The surface that the binder covers is made of strands and connecting loops, and it belongs to a C1q domain-containing protein from the fish group Percomorphaceae. The target sequence may represent a single domain of that protein. The binder is a 72-residue miniprotein with three helices. All structures here are computed, and every statement about binding comes from scoring those models, with nothing measured.

Target sequence: FLKLHCSLSLSLSLSVRQVAFSASLVAGSKSGHEYTTGPFPTNTLLIYKHVVTNIGNAYNSNTGLFTAPVRGAYHFEWWIIEDYGGRAASAVLVKNSENVFMAWEKRGSVSNGVTLLLEVGDVVFMRLLANTVARDNDNHHTTFSGHLLFTM

Starting binder: DDDDDDDEDAADMDDEQFRRFFASNPEDEDAMLDQIERMLKKEYEEGEMGDEQFKEQMAAIKRMRKERKAQQ

In silico complex, binder last:
């Protein structure tokens, strides 16, 4: 009976996969740090260093990559704000090598979101479009978040 | 209609301009993957990343490069 109970409890625990992350672009509040990312002459990876939540450890804040640990439906959303210097803010969510959705705004902030079916090992990340900017500060305006809705 | 300052910005991009601006350029994709690789190696060399995590992330980059070549 004890062996069956332990096996059933472990099996139930392994059947519940929890994947969720939220991060903002700028980590720390050190004086003199640039709070504006970009502009760059080419499309450039955004790495969100200030990690609030990383359940399941699927977001790598060293590379900016989210890697799906299980097959399932995932929801992602992102916010971006321009630096009030006259350049637009624009970020694209990329799945593997495919541009999926864009958020673009010249004045203020903007967001977008998407639900994706991901296979194990699929990669999702954010790309700052060339010649655009992303501002962040201790209020964490420029963010990237995602979570597993359900396994498939 | 008092403001003559055209607040023209990339928000007025037509669909074709958007397509060109948004479209992936193979050289830009390769440059981005090179950048990711450099950042990953830097973090690993600085001791901010363990061996297993480094191997997993390098494998992800390799898969992305392979997928890109298959699209060329």
């Amino acid at each position: 009976f004890l062996k069956l109970h332990c096996s059933l409890s472990l099996s139930l625990s392994l059947s519940v996969r929890q994947v969720a992350f939220s991060a903002s672009l700028v980590a720390g509040s050190k004086s003199g740090h640039e709070y504006t990312t970009g502009p760059f002459p080419t499309n450039t990876l955004l790495i969100y260093k200030h990690v609030v939540t990383n359940i399941g450890n699927a977001y790598n804040s060293n590379t900016g990559l989210f890697t799906a640990p299980v097959r399932g439906a995932y929801h992602f959303e992102w916010w971006i704000i321009e630096d009030y210097g006259g350049r637009a803010a624009s970020a694209v969510l990329v799945k593997n090598s495919e541009n999926v959705f864009m958020a673009w705004e010249k004045r203020g902030s903007v967001s977008n979101g998407v639900t994706l079916l991901l296979e194990v090992g699929d990669v999702v990340f954010m790309r700052l479009l060339a010649n655009t900017v992303a501002r962040d500060n201790d209020n964490h305006h420029t963010t990237f978040s995602g979570h597993l809705l359900f396994t498939m | 209609d008092d403001d003559d300052d055209d607040d023209e910005d990339a928000a007025d991009m037509d669909d074709e301009q958007f397509r060109r601006f948004f479209a992936s350029n193979p050289e830009d994709e390769d440059a981005m993957l090179d950048q990711i690789e450099r950042m990953l190696k830097k973090e690993y060399e600085e001791g901010e990343m363990g061996d297993e995590q480094f191997k997993e992330q390098m494998a992800a980059i390799k898969r992305m490069r392979k997928e890109r070549k298959a699209q060329q």

Each design is made from the working design, the best one so far, and is compared with it. At first this is the starting binder, which the prediction cannot place on the target with confidence, so its residues have no known partners.

The first design has glutamate in place of Asp9 and methionine in place of Ala10, in the binder's opening loop. This pair, applied to the binder, yields predicted binding about equal to that of the working design. The placement remains uncertain, and neither substitution is kept.

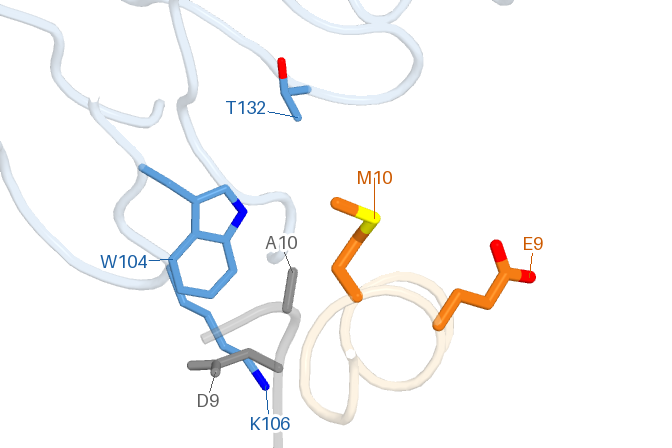
Glutamate in place of Asp9 and methionine in place of Ala10, with the target's Trp104, Lys106 and Thr132; close-ups show old side chains in gray, new ones in orange and target residues in blue. Here and below, any dashes link polar atoms that lie close in one sampled model; the text counts only contacts that most of the models share.

Next comes leucine in place of Glu43, in the binder's second helix. With this substitution, predicted affinity for the target falls. Leucine removes a charge and the side chain's ability to form hydrogen bonds, but without a reliable model of either complex we cannot trace the loss to a contact. Glu43 stays.

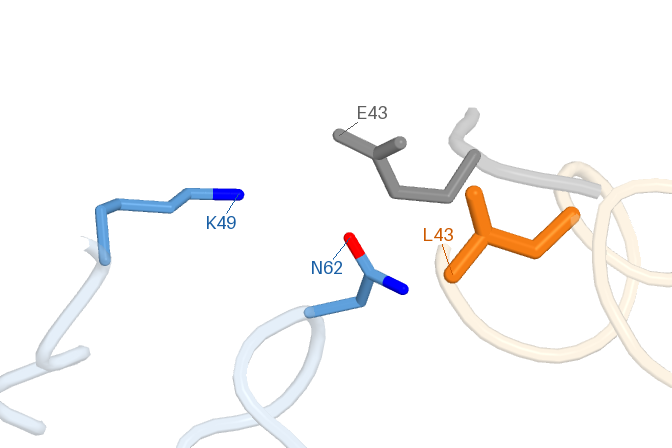
Leucine in place of Glu43, with the target's Lys49 and Asn62.

Another design has isoleucine in place of Met49, in the loop between the binder's second and third helices. Introducing it leaves predicted affinity about where it was. Exchanging one hydrophobic side chain for another does not settle the binder's position, and Met49 is retained.

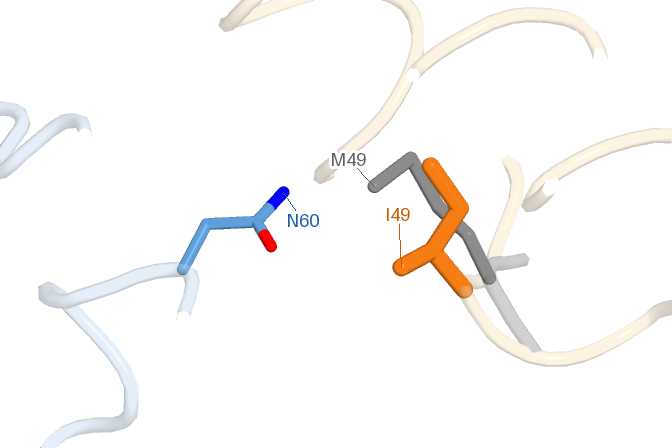
Isoleucine in place of Met49, with the target's Asn60 and the old binder laid onto the new pose.

Now consider glutamine in place of Arg68, toward the end of the binder's third helix. Here the call is that predicted binding is flat. Removing this positive charge leaves the complex uncertain, so the starting binder remains the working design.

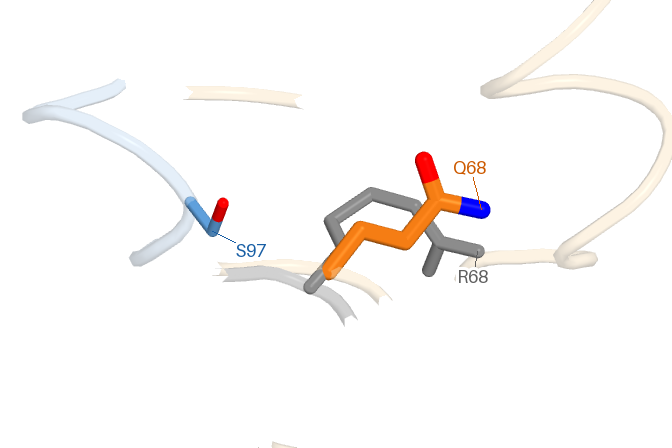
Glutamine in place of Arg68, with the target's Ser97.

In the same helix, the next design has phenylalanine in place of Glu56, which likewise has no known partner. This substitution yields a binder predicted to be far tighter. The model now has a definite placement, with Phe56 resting against the target's Thr67, Val120 and Gly121. A flat, nonpolar ring probably suits this patch because it can cover the threonine and valine methyl groups and lie close to glycine, whereas a carboxylate would be costly to strip of water. The Phe56 binder becomes the working design, and we can now ask what each old residue touches.

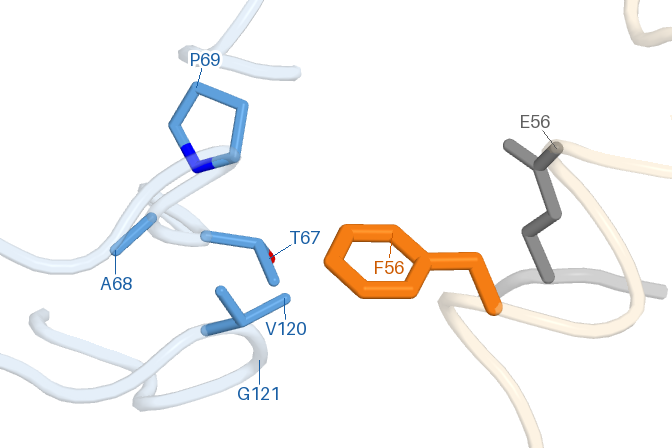
Phenylalanine in place of Glu56, with the target's Thr67, Ala68, Pro69, Val120 and Gly121.

The following design combines asparagine in place of Asp28 with isoleucine in place of Glu43, both in the second helix. Asp28 lies against the target's Thr42, while Glu43 hydrogen-bonds to the target's Asn60 and Asn62 and also leans on the latter. With this pair, predicted affinity falls sharply, and the binder can no longer be placed reliably. Isoleucine's side chain cannot hydrogen-bond to the asparagines, a plausible cause that agrees with the leucine result, though the change at position 28 may contribute. Both substitutions are dropped.

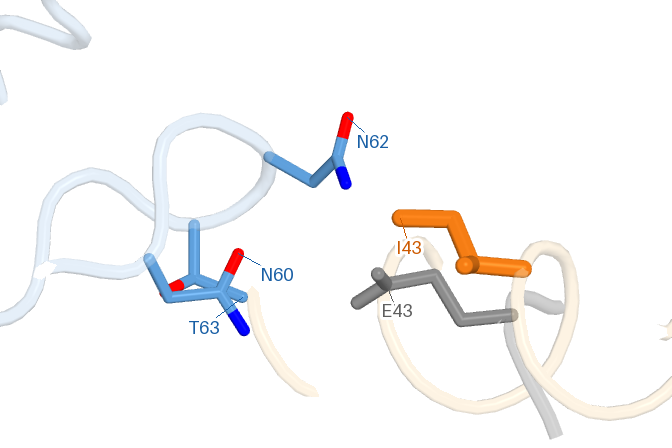
Isoleucine in place of Glu43, with the target's Asn60, Asn62 and Thr63.

Then comes aspartate in place of Glu43, which keeps the charge facing those asparagines and shortens the side chain by one carbon. Introducing it lowers predicted affinity greatly. Asp43 still touches and hydrogen-bonds to the target's Asn62, but the bond to Asn60 is gone. Reach therefore seems to matter here, and negative charge alone is not enough. The working design keeps Glu43.

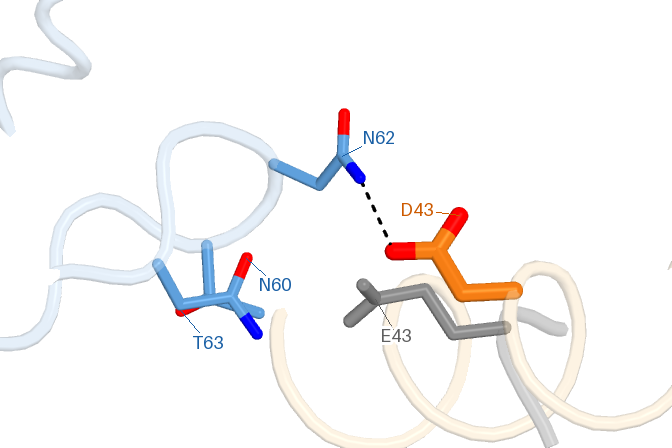
Aspartate in place of Glu43, with the target's Asn60, Asn62 and Thr63.

The next design has tyrosine in place of Met39 and glutamate in place of Arg63. Met39, in the second helix, sits against the target's Ile47 and Thr63. Arg63, in the third, lies on the target's Gly121 and hydrogen-bonds to its backbone. The call for this pair is that predicted binding is far down, and the placement becomes uncertain. A rigid ring may not fit where flexible methionine does. Glutamate cannot donate arginine's hydrogen bond, and it brings negative charge near the target's Asp122. Either change could be responsible, and neither is kept.

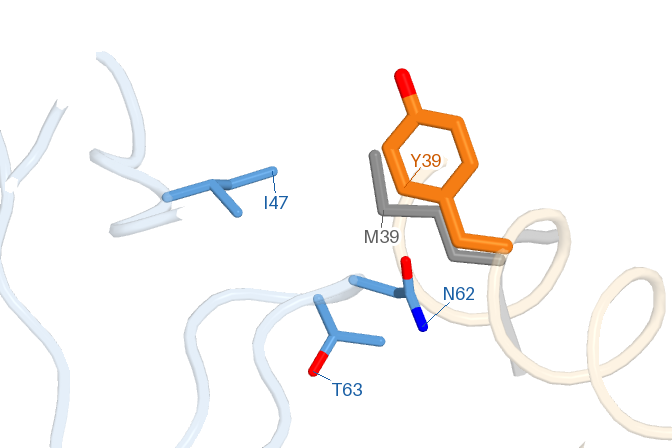
Tyrosine in place of Met39, with the target's Ile47, Asn62 and Thr63.

Back in the second helix, we have phenylalanine in place of Met32, whose side chain meets the target's Leu45 and Phe125. This substitution, applied to the binder, yields tighter predicted binding. Phe32 has the same partners, and its broader, stiffer side chain probably fits these hydrophobic strand residues better. The interface also adjusts elsewhere. The binder's Gln57 gains a hydrogen bond to the target's Asn60, while the binder's Asp28, Ile36 and Met39 lose touch with the target's Thr42, Leu45 and Ile47, respectively. The gain may thus reflect more than local packing. Phe32 joins Phe56 in the working design.

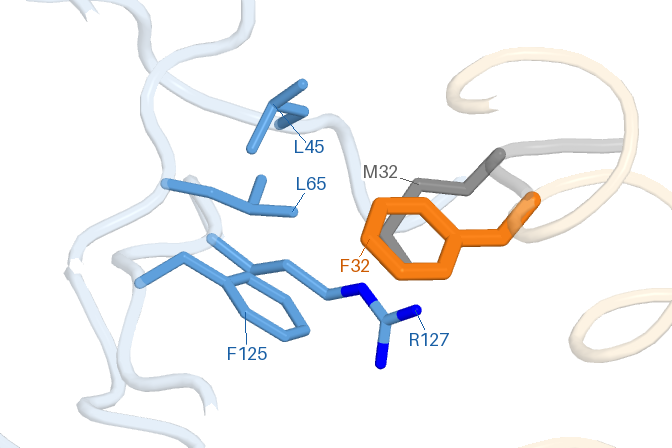
Phenylalanine in place of Met32, with the target's Leu45, Leu65, Phe125 and Arg127.

Now take tyrosine in place of Phe56, the ring that covers the target's Thr67, Val120 and Gly121. With this substitution, predicted affinity falls steeply, and the model loses its clear placement. The only addition is a hydroxyl group, which may crowd the target or be buried without a partner. Together with the glutamate comparison, this suggests that the patch favors a wholly nonpolar ring. Phe56 stays.

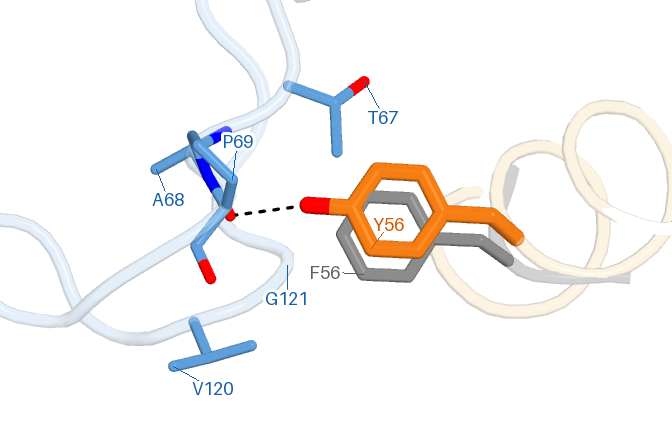
Tyrosine in place of Phe56, with the target's Thr67, Ala68, Pro69, Val120 and Gly121.

The same exchange comes next in the first helix, with tyrosine in place of Phe21, a neighbor of the target's Leu129. Introducing it keeps predicted affinity roughly level. Tyr21 still rests on Leu129, and its hydroxyl presumably finds room or stays in water. Notice how the cost of one chemical change depends on its surroundings. With nothing gained, Phe21 is retained.

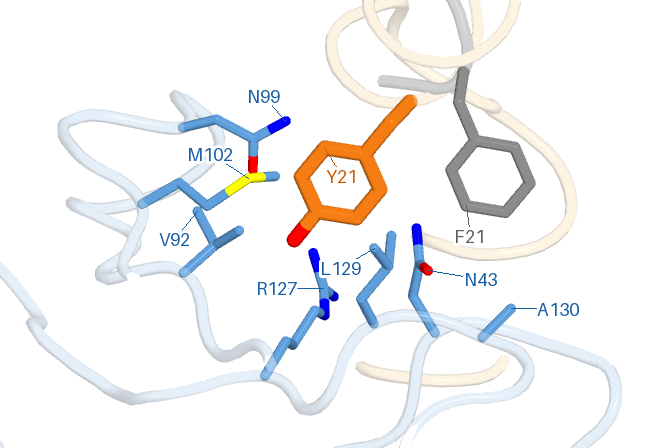
Tyrosine in place of Phe21, with target residues including Asn99, Arg127 and Leu129.

Another design pairs glutamine in place of Glu43 with lysine in place of Gln71. Glu43 hydrogen-bonds to the target's Asn60 and Asn62, while Gln71, at the end of the third helix, has no lasting contact with the target. Here the call is that predicted binding is up. Gln43 keeps the hydrogen bond to Asn60 and still lies against Asn62, though it no longer bonds to it. Lys71 finds no steady partner.

Glutamine has glutamate's length and remains polar, so a need to reach Asn60 with a hydrogen-bonding group would fit the leucine, isoleucine and aspartate results too. Still, the contacts do not explain the improvement itself, and since both substitutions make the binder less negative and neither is tested alone, we cannot assign the credit. Both enter the working design.

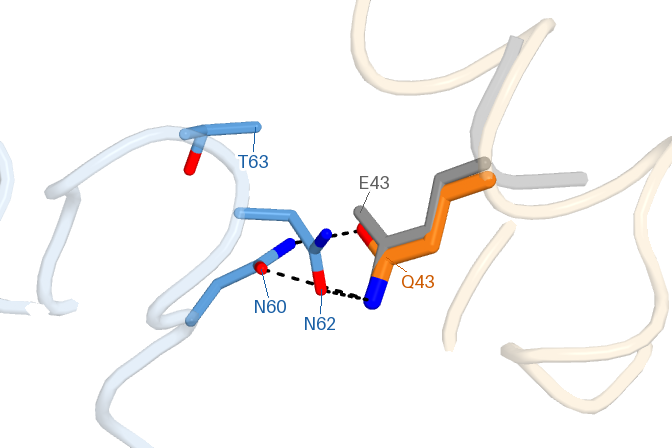
Glutamine in place of Glu43, with the target's Asn60, Asn62 and Thr63.

We turn to glutamate in place of Asp9 together with glutamine in place of Phe32. Asp9 only grazes the target's Lys106, whereas Phe32 sits on the target's Leu45 and Phe125. This pair yields a binder predicted to be far looser. Glu9 has no steady contact, and Gln32 gives up the hydrophobic packing, hydrogen-bonding instead to the target's Arg127 and the backbone of its Asn43. The binder's Glu29 loses a salt bridge to Arg127, while its Met13, Phe21 and Asp28 pick up contacts with the target's Met102, Val92 and Thr42, respectively.

The lost packing at position 32 is the likelier cause, although this design does not isolate it. New hydrogen bonds often bring little, because polar groups already make them with water. Neither substitution is kept.

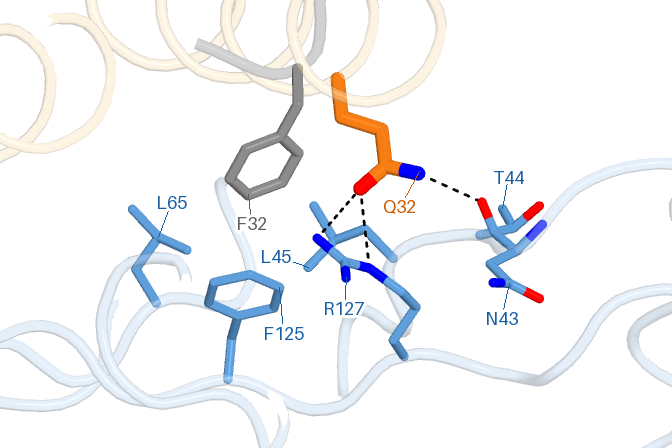
Glutamine in place of Phe32, with target residues including Asn43, Leu45, Phe125 and Arg127.

Next is glutamine in place of Ala23, a first-helix residue with no regular partner on the target. With this substitution, predicted affinity stays about where it was. Gln23 also makes no lasting contact, which probably explains the indifference. A hydrogen bond appears between the backbone of the binder's Phe21 and the target's Asn99 without evident benefit, and Ala23 remains.

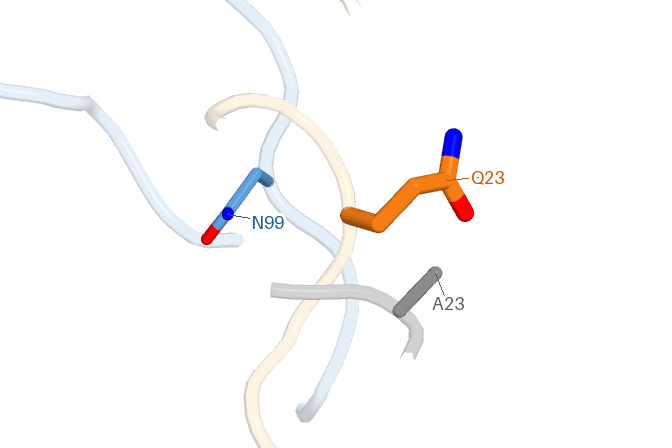
Glutamine in place of Ala23, with the target's Asn99 and the old binder laid onto the new pose.

In the opening loop, a further design has tyrosine in place of Asp9, the residue that brushes the target's Lys106. Introducing it leaves predicted affinity essentially unchanged. The binder shifts on the target, and Tyr9 just skims the target's Gly86. One marginal contact replaces another, suggesting that this position contributes little. The working design keeps Asp9.

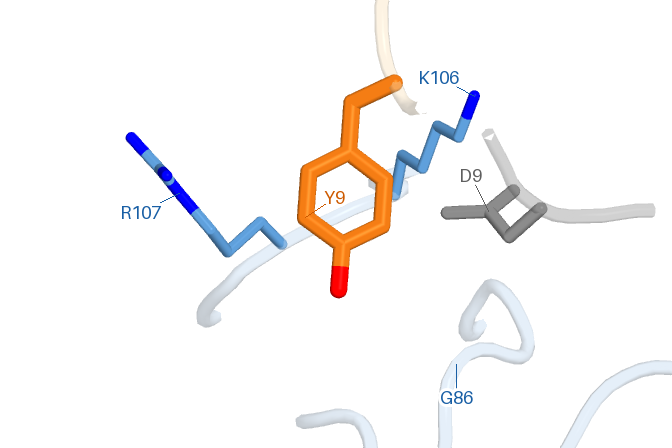
Tyrosine in place of Asp9, with the target's Gly86, Lys106 and Arg107 and the old binder laid onto the new pose.

Now consider leucine in place of Phe18 along with glutamate in place of Met64. Phe18, in the first helix, contacts the target's Leu129, and Met64, in the third, lies against the target's Asn96 and Val123. The call for this pair is that predicted binding is far down, with no dependable placement left. Leucine offers less surface than the ring, and glutamate puts a charge against a nonpolar valine. Either or both may account for the loss, and both are dropped.

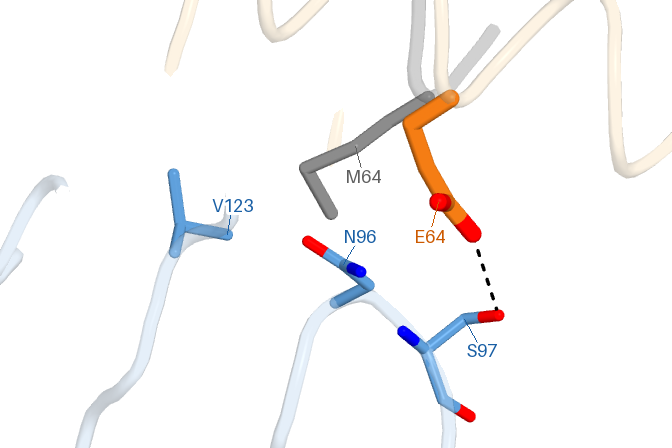
Glutamate in place of Met64, with the target's Asn96, Ser97 and Val123.

The best design overall therefore has phenylalanine in place of both Met32 and Glu56, glutamine in place of Glu43 and lysine in place of Gln71. It is predicted to bind far better than the starting binder, and its interface is modelled with confidence.

Final binder: DDDDDDDEDAADMDDEQFRRFFASNPEDEDAFLDQIERMLKKQYEEGEMGDEQFKFQMAAIKRMRKERKAKQ

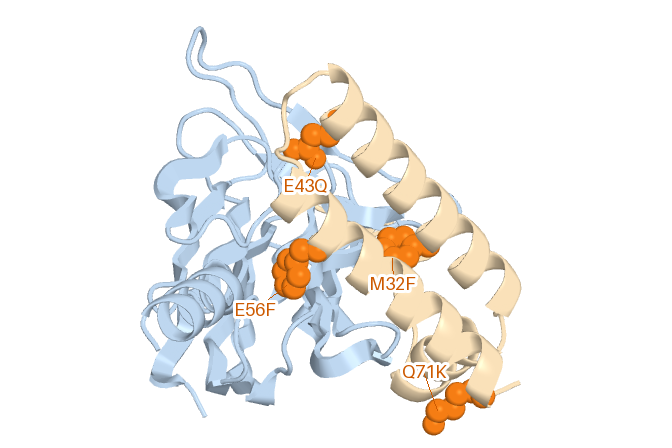
The whole final complex, with the target in pale blue, the binder in pale orange and the side chains that differ from the start as orange spheres.

For this target, the predictions favor nonpolar rings on two patches. The binder's Phe56 covers the target's Thr67, Ala68, Pro69, Val120 and Gly121, and its Phe32 covers the target's Leu45 and Phe125. At binder position 43, they favor a long polar side chain that reaches the target's Asn60, which the binder's Gln57 also engages.

Around these, the model has the binder's Ile36, Met39 and Leu40 gathered on the target's Thr63, its Phe18 on Leu129 and its Met64 on Asn96 and Val123. The binder's Glu29 and Arg63 form salt bridges with the target's Arg127 and Asp122, respectively. These supporting residues look worth preserving, though none is tested on its own.

The predictions disfavor glutamate or tyrosine at binder position 56 and a short or hydrophobic side chain at 43. Less certainly, because the evidence comes from paired substitutions, they disfavor a polar residue at 32, a smaller one at 18, a bulky ring at 39 and negative charge at 63 or 64. Binder positions 9, 21 and 23 accept the single substitutions tried there with no predicted gain.